# Antibody Fv replacements against a DUF1918 domain-containing protein

The target was a DUF1918 domain-containing protein from Actinomycetota.

Target sequence: MRATVGDQILVHGDTVGHHDRRGEVLEVRGNEGEPPYLVRFEDGHTGLVVPGPDAIVVPAQRGS

Starting Fv, numbered sequentially along each chain: VH: QVQLVQSGAEVKKPGASVKLSCKASGYNFLVGEIHWVRQAPGQSLEWLGWILTRTGKTQYSQKFQDRVTITRDTSARTSYMELSSLRSGDTAVYFCARPNEEIVSGGFAYWGKGTLVTVSS VL: DIQMTQSPDSLAVSLGERATINCKSSQSLYDEWENKNLLAWYQQKPGQPPKVLIYWASNRASGVPDRFSASGSGTDFTLTISSLQAADVAVYYCHQLASGQQTFGQGTKVEIK

Structure prediction before any mutation:
Amino acid sequence: MRATVGDQILVHGDTVGHHDRRGEVLEVRGNEGEPPYLVRFEDGHTGLVVPGPDAIVVPAQRGS
Amino acid sequence: QVQLVQSGAEVKKPGASVKLSCKASGYNFLVGEIHWVRQAPGQSLEWLGWILTRTGKTQYSQKFQDRVTITRDTSARTSYMELSSLRSGDTAVYFCARPNEEIVSGGFAYWGKGTLVTVSS
Amino acid sequence: DIQMTQSPDSLAVSLGERATINCKSSQSLYDEWENKNLLAWYQQKPGQPPKVLIYWASNRASGVPDRFSASGSGTDFTLTISSLQAADVAVYYCHQLASGQQTFGQGTKVEIK
């Protein structure tokens, strides 16, 4: 997994009716975009995470 | 070893502003957060906000967001906290603090010694 | 805001006896991302900054004597000093980091009886 500051980490529970969880990447603590990440979650708290294999990086929107 | 060295005591009149400093050493200043917390005499602790030192991104307590500004100078490895429109209720010791780098959500492992701010007419 | 309520406000305990401090939050402090309860305990002596004792509700911080222990989950948390010593006279605070608006309990003063 690779992310940059400003990207979102998305975690699905399962494939049906599941509860998505999101976090904004504030820092990349690993090498070359790799975990761990300092993340700000939707409720505003921060944590250092190593996302599981079913986490998805959602790139930040960028202007043209 | 991590150290947070805070500026000296301040005496202010109501309506003034105060800007306090917190110089960090013994770790990579560009990694992680610095938090600001205050304690009025005989009272509990109040969280004021934090700054992410690499980017300058901040998050403020809703109670203080209209009056508090947290900044940093990366070359000086120093965070600043400015509180405006001071009132007698702002008399407190002001701390800077940071978590352990690996236990970010587990509280503040490192604290400055605090700066007393006295607001009196 | 998550309100943090400690009980008792003050506590007098004989040397060598058990001291128990409770902290209740108005909302659950459990974080599903980290699988942790985001609560810390601090000791503070007069004229000093707080010193972290416990992180993630139950983990003893480095250098903290093992007579300090903590437990709890969700909204109810407990700090225990199994055998009170003179050096443990202080005010103890709980602290929630489960929301973007961090808050502390009002403190519990521990004294020797």
């Amino acid at each position: 997994m690779r992310a940059t500051v400003g990207d979102q980490i998305l975690v699905h529970g399962d494939t049906v009716g599941h509860h998505d969880r999101r976090g904004e990447v504030l820092e990349v603590r690993g090498n070359e975009g790799e975990p761990p990440y300092l993340v700000r979650f939707e409720d505003g708290h921060t944590g250092l995470v190593v996302p599981g294999p079913d986490a998805i990086v959602v790139p930040a929107q960028r202007g043209s | 070893q991590v150290q947070l060295v805070q500026s000296g005591a301040e005496v202010k009149k109501p309506g003034a502003s105060v800007k306090l400093s917190c110089k960090a050493s013994g770790y990579n200043f560009l990694v992680g957060e610095i938090h600001w917390v205050r304690q009025a005499p005989g009272q509990s602790l109040e969280w004021l906000g934090w700054i992410l030192t690499r980017t300058g991104k901040t998050q403020y307590s809703q109670k203080f967001q209209d009056r508090v500004t947290i900044t940093r100078d990366t070359s000086a490895r120093t965070s600043y906290m400015e509180l405006s429109s001071l009132r007698s209720g702002d008399t407190a010791v002001y701390f800077c603090a940071r978590p352990n780098e690996e236990i970010v959500s587990g509280g503040f492992a490192y604290w400055g010694k605090g700066t007393l701010v006295t607001v009196s007419s | 805001d998550i309100q943090m309520t400690q009980s008792p406000d003050s506590l007098a305990v004989s040397l060598g006896e058990r001291a128990t401090i409770n902290c209740k939050s108005s909302q659950s402090l459990y974080d599903e991302w980290e699988n942790k309860n985001l609560l810390a305990w601090y000791q503070q002596k007069p004229g000093q900054p707080p010193k972290v004792l416990i992180y993630w509700a139950s983990n003893r911080a480095s250098g903290v004597p093992d007579r300090f222990s903590a437990s709890g989950s969700g909204t109810d948390f407990t700090l225990t000093i199994s055998s009170l010593q003179a050096a443990d006279v202080a005010v103890y605070y709980c602290h929630q980091l489960a929301s973007g608006q961090q808050t502390f309990g009002q403190g519990t003063k521990v004294e020797i009886k």

All structures and outcomes described here were computed, and no affinity was measured.

## Round 1: heavy E33L/E102Y

Heavy E33L/E102Y was predicted to improve binding and became the parent sequence. In CDR-H1, heavy E33 had hydrogen-bonded to target T46, whereas leucine packed against both T46 and L38. A nonpolar side chain plausibly suited this partly hydrophobic strand surface. Heavy position 102, in CDR-H3, only grazed target L48 as either residue, although its contribution could not be separated.

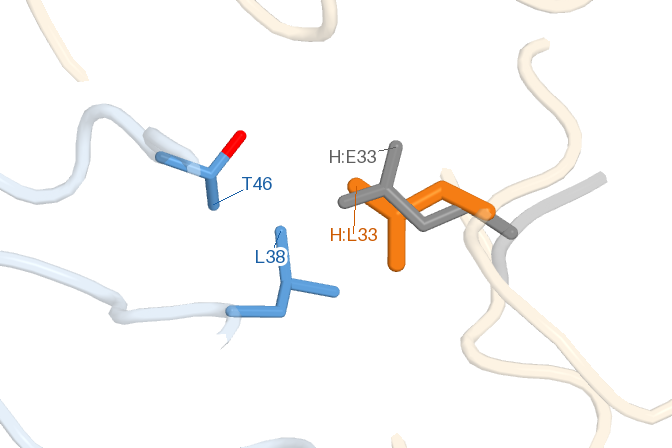
Heavy E33L beside target L38 and T46, with the old side chain gray, the new one orange and target residues blue. Here and below, any dashes link polar atoms that lie close in one sampled model; the description keeps to bonds found in a majority of the models.

## Round 2: heavy T58V/light L97G

The heavy T58V/light L97G variant was a much poorer predicted binder and was discarded. Heavy T58 in CDR-H2 had only brushed target R40, and light L97 in CDR-L3 had scarcely reached target H45. The variant could not be placed reliably on the target. Such marginal contacts did not explain the loss, although glycine may have loosened CDR-L3.

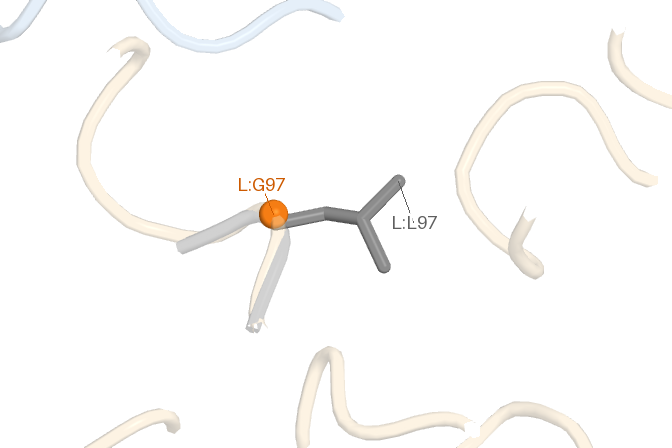
Light L97G overlaid on the parent pose, with no target residue near enough to draw.

## Round 3: heavy A109E/light D31S

Heavy A109E/light D31S outperformed the parent sequence in silico, and both replacements were carried forward. In CDR-L1, light D31 had hydrogen-bonded to target H45. Serine made only slight contact, but nearby light E34 gained a hydrogen bond to that histidine, so the loop may have found a more favorable arrangement. Heavy position 109 in CDR-H3 had no persistent target contact before or after, and heavy L52 ceased to pack against target E27.

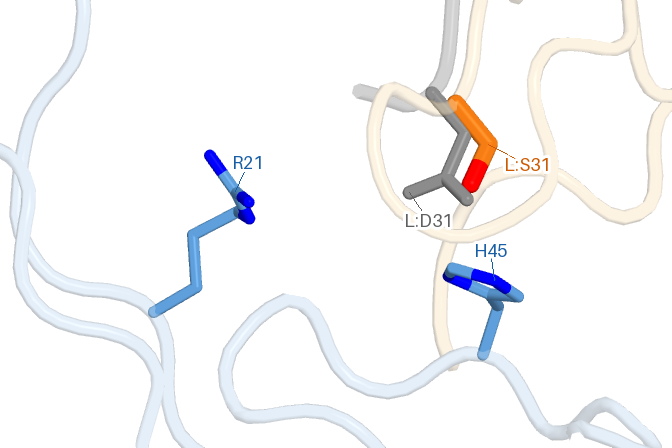
Light D31S with target R21 and H45.

## Round 4: heavy W50L/light W33S

Predicted binding was far weaker with heavy W50L/light W33S, and neither replacement was kept. Heavy W50 in CDR-H2 had rested on target L26 and T46, while light W33 in CDR-L1 had covered target I9, V11, R21, R22 and F41. No dependable pose emerged for the variant. Removing both large rings probably cost too much packing surface.

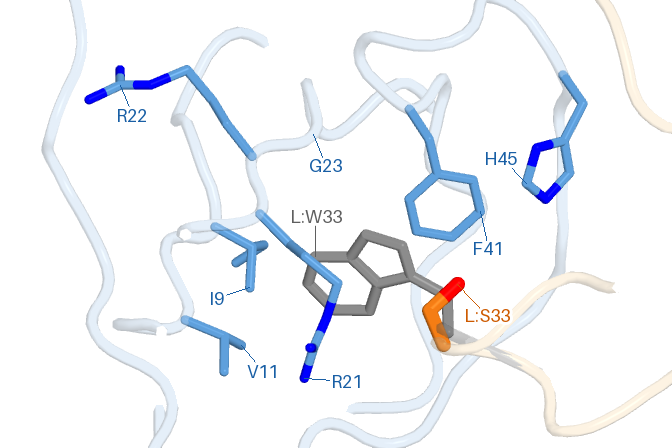
Light W33S overlaid on the parent pose, with target I9, V11, R21, R22, G23, F41 and H45.

## Round 5: heavy L30R/light W33E

Heavy L30R/light W33E was predicted to be strongly deleterious and was rejected. Glutamate at light position 33 still packed against target R21 and F41 and formed a salt bridge with R21, but lost the tryptophan's contacts with I9, V11 and R22. Heavy position 30 in CDR-H1 remained at the margin of target E27. The pose shifted, separating heavy W50 from target T46 and breaking the hydrogen bonds of heavy Q59 to target R40 and G44. A charge pair apparently could not substitute for broad nonpolar contact.

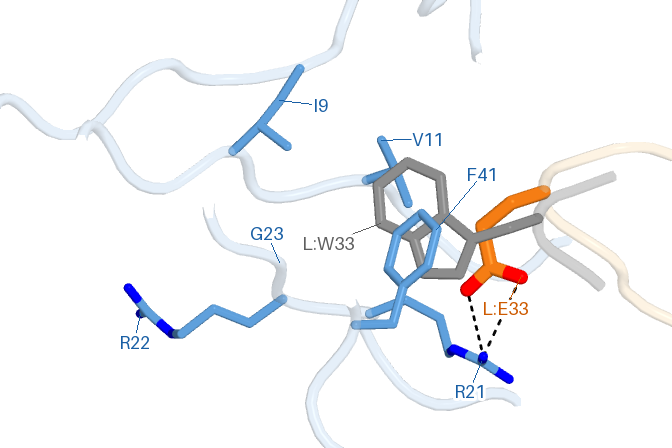
Light W33E with target I9, V11, R21, R22, G23 and F41.

## Round 6: light A98T/G100D

Light A98T/G100D, both in CDR-L3, greatly underperformed in silico and was dropped. Light A98 had skimmed target D43 and H45, and light G100 had formed a backbone-to-backbone hydrogen bond with D43. The variant's placement was uncertain. This close approach may leave little room for larger side chains, and aspartate could also have been repelled by target D43.

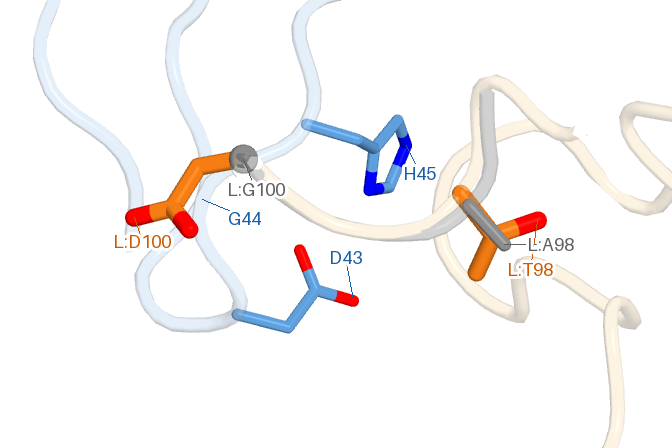
Light G100D and A98T overlaid on the parent pose, with target D43, G44 and H45.

## Round 7: heavy E101I/S105N

The CDR-H3 pair heavy E101I/S105N was predicted to impair binding severely, leaving the parent sequence unchanged. Heavy E101 had made a backbone hydrogen bond to target R29, while heavy S105 had only grazed target T46. The variant had no reliable pose. Isoleucine could in principle supply the same backbone bond, so the contacts gave no clear explanation; an altered loop shape was one possibility.

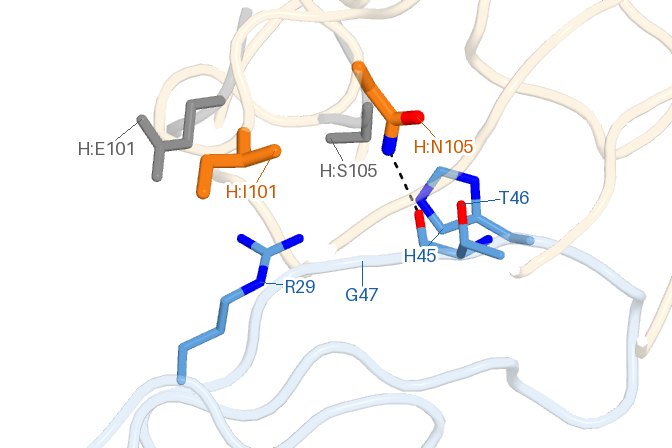
Heavy S105N and E101I with target R29, H45, T46 and G47.

## Round 8: heavy K57E/light L38V

Heavy K57E/light L38V gave a better predicted binder, which became the parent sequence. In CDR-H2, heavy K57 had packed on target L26 and formed a salt bridge with E24, while lying near the like charge of R40. Glutamate reversed this arrangement, pairing with R40 and lying near E24. Target R40 may therefore have been the more useful partner.

In CDR-L1, valine at light position 38 largely gave up leucine's packing against target H45. Light E32 gained hydrogen bonds to the side chain and backbone of target H19, and heavy V31 packed against target R29, while heavy L33 lost its packing on target T46. The benefit could not be assigned to either replacement alone.

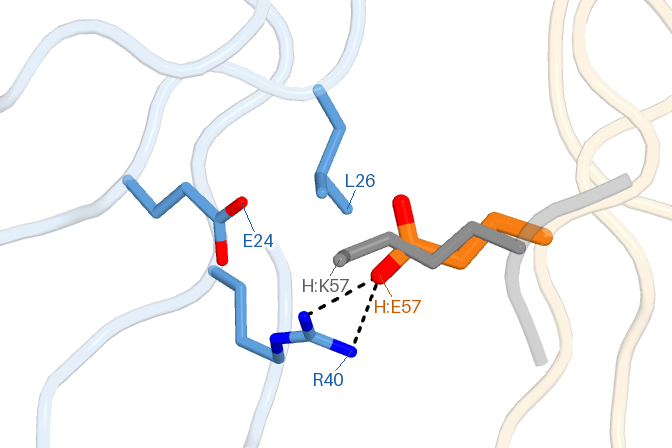
Heavy K57E with target E24, L26 and R40.

## Round 9: heavy E57D/light A98G

Heavy E57D/light A98G was predicted to be about neutral and was not adopted. The shorter aspartate preserved the salt bridge to target R40 and was no longer close to E24. Light A98 had by now acquired a backbone hydrogen bond to target H45, which glycine lost, while light E32 gained packing against target H19. Either acid seemed able to serve at heavy position 57, although opposing effects could have cancelled.

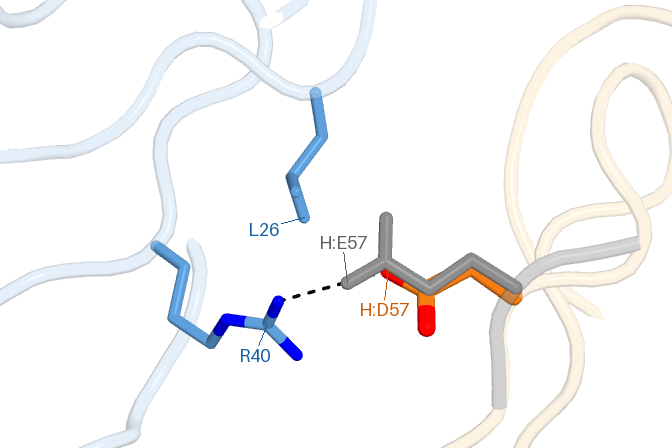
Heavy E57D with target L26 and R40.

## Round 10: heavy R54Q/light S31R

With heavy R54Q/light S31R, predicted binding was weaker, and the parent sequence was retained. Where light S31 had only brushed target H45, arginine packed against it and formed a salt bridge with D43. Heavy position 54 in CDR-H2 went from no stable contact to grazing target V5, L26 and E27. However, light E32 lost its hydrogen bonds to target H19, which may have outweighed these gains.

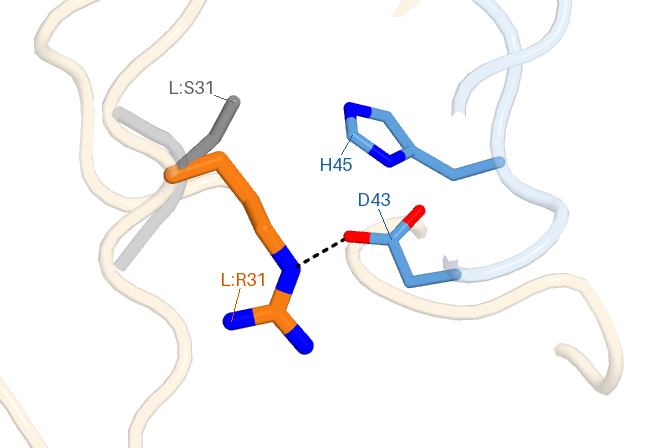
Light S31R with target D43 and H45.

## Round 11: heavy L52I/light S31A

Heavy L52I/light S31A underperformed in silico and was set aside. Isoleucine in CDR-H2 packed on target L26 as leucine had, and alanine, like serine, scarcely touched target H45. Elsewhere, light E32 again lost its bonds to target H19, and light E34 no longer packed against target F41. Serine at light position 31 may have helped position its neighbors, although an effect of the branched isoleucine was not excluded.

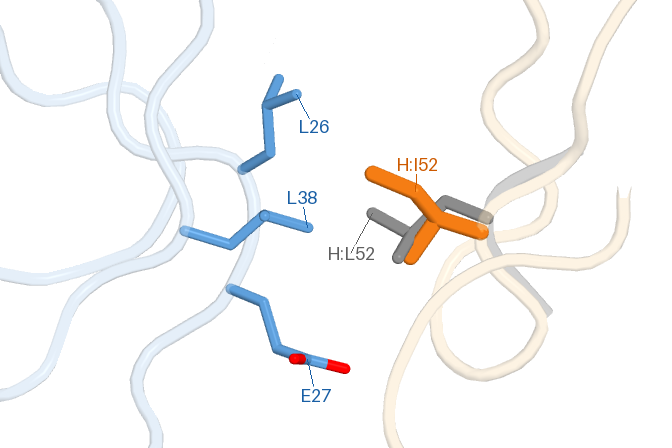
Heavy L52I with target L26, E27 and L38.

## Round 12: light E32W/G100K

A far poorer predicted binder resulted from light E32W/G100K, and it was discarded. Light E32 had hydrogen-bonded to target H19 and engaged R21 through packing and a salt bridge, while light G100 had bonded to the backbone of target D43. No trustworthy pose was obtained. Tryptophan could not reproduce the salt bridge. Both charges had now fared badly at light position 100, suggesting a need for glycine's size or flexibility, though neither was tested alone.

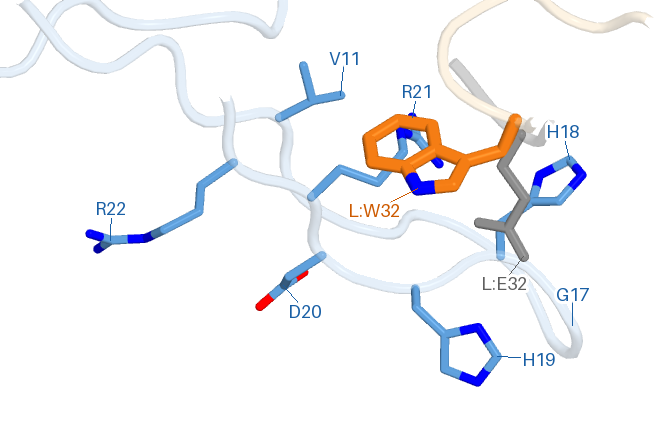
Light E32W overlaid on the parent pose, with target V11, G17, H18, H19, D20, R21 and R22.

## Round 13: light E32I/L97Y

Light E32I/L97Y was predicted to impair binding and was not retained. Isoleucine kept the packing against target R21 but lost the salt bridge and the hydrogen bonds to H19. Tyrosine at light position 97, where leucine had only grazed target H45, hydrogen-bonded to T46. Heavy L33 regained packing on target T46, and light S31 gained a hydrogen bond to target H45 as light A98 lost its own. These gains apparently did not compensate for the missing carboxylate.

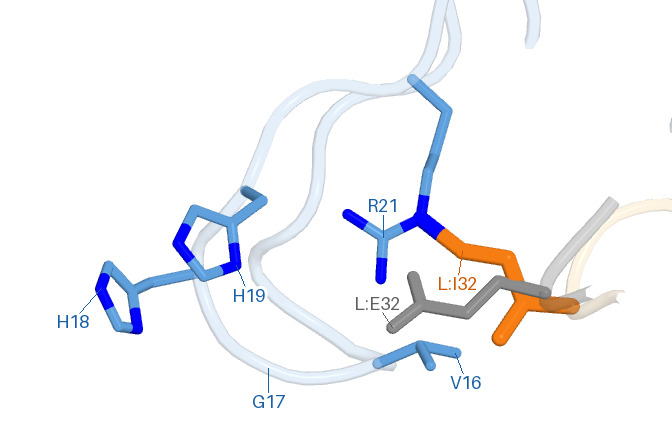
Light E32I with target V16, G17, H18, H19 and R21.

## Round 14: heavy L30H/L52Y

Heavy L30H/L52Y was predicted to be highly deleterious and was rejected. Heavy L52 had packed against target L26, whereas tyrosine packed against and hydrogen-bonded to E27. Heavy position 30 still made little contact with that glutamate. Heavy L33 regained packing on target T46, but heavy V31 lost target R29 and heavy Q59 lost its bond to target R40. The larger ring may have disturbed the fit around target L26.

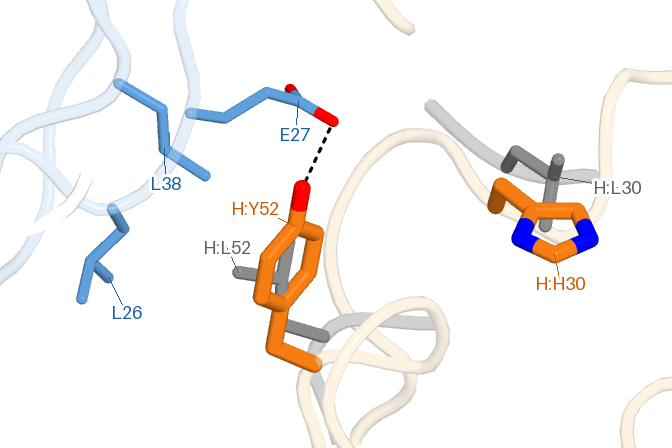
Heavy L52Y and L30H with target L26, E27 and L38.

## Round 15: heavy W50Y/light W33V

Predicted binding was weaker for heavy W50Y/light W33V, so the parent sequence stood. Tyrosine kept the packing on target T46 and hydrogen-bonded to T46 and R40, but lost L26. Valine retained target R21 and F41 without reaching I9, V11 or R22. Heavy E57 and T58 gained contacts with target R40, and light V38 with target H45, while hydrogen bonds were lost between heavy Q59 and target R40 and between light E32 and target H19. Reduced nonpolar coverage probably outweighed the additions.

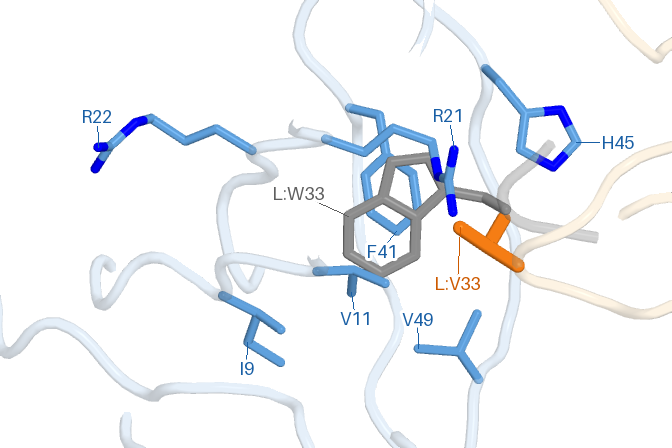
Light W33V with target I9, V11, R21, R22, F41, H45 and V49.

## Round 16: light W33G/A98L

Light W33G/A98L markedly underperformed in silico and was not kept. Glycine reduced the tryptophan's extensive packing to glancing contacts with target V11, R21, F41 and V49, and light E32 lost its bonds to target H19. Leucine at light position 98 preserved the backbone hydrogen bond to target H45, making the missing ring the likelier cause.

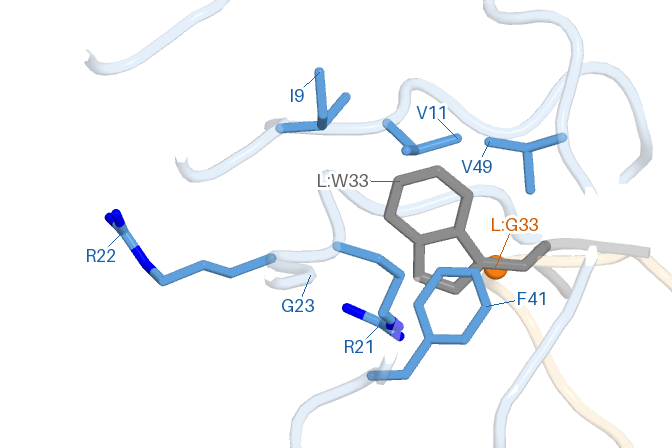
Light W33G with target I9, V11, R21, R22, G23, F41 and V49.

## Final design

The best design came from round 8 and carried heavy E33L/K57E/E102Y/A109E and light D31S/L38V. It was a far better predicted binder than the starting Fv, and its interface was modelled with confidence.

Final sequence: VH: QVQLVQSGAEVKKPGASVKLSCKASGYNFLVGLIHWVRQAPGQSLEWLGWILTRTGETQYSQKFQDRVTITRDTSARTSYMELSSLRSGDTAVYFCARPNEYIVSGGFEYWGKGTLVTVSS VL: DIQMTQSPDSLAVSLGERATINCKSSQSLYSEWENKNVLAWYQQKPGQPPKVLIYWASNRASGVPDRFSASGSGTDFTLTISSLQAADVAVYYCHQLASGQQTFGQGTKVEIK

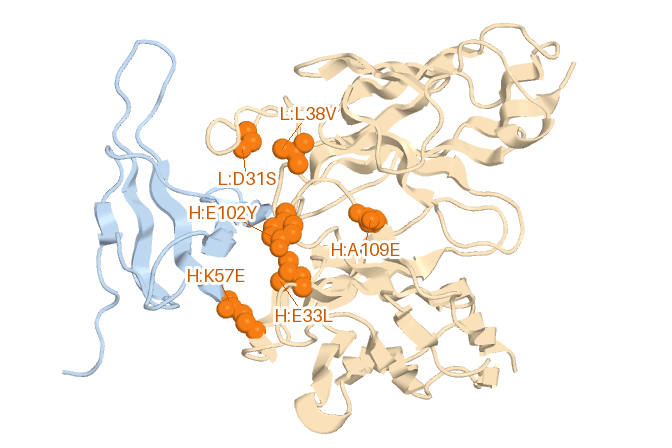
The final complex, with the target pale blue, the binder pale orange and side chains differing from the start shown as orange spheres.

## What the predictions favored

Because replacements were made in pairs, preferences at individual positions remained inferences. The most consistent was for a large aromatic side chain at light position 33, covering target I9, V11, R21, R22 and F41. Beside it, the predictions favored glutamate at light 32 for target H19 and R21, and serine at light 31, with light E34 engaging target F41 and H45. Near target D43 and H45, they favored glycine at light 100 and a small residue at light 98.

On the heavy chain, the predictions favored nonpolar packing by L33, W50, L52 and V104 over target L26, L38, T46 and L48, and an acid at position 57 facing target R40. Heavy Q59 bonded to target R40 and G44, while heavy V31, G32 and E101 engaged target E27 and R29.

The predictions argued against shrinking either interface tryptophan, removing the acid at light 32, or adding bulk at light 100 or heavy 52. They also disfavored new hydrogen bonds or salt bridges that came at the expense of existing packing or of the bonds between light E32 and target H19.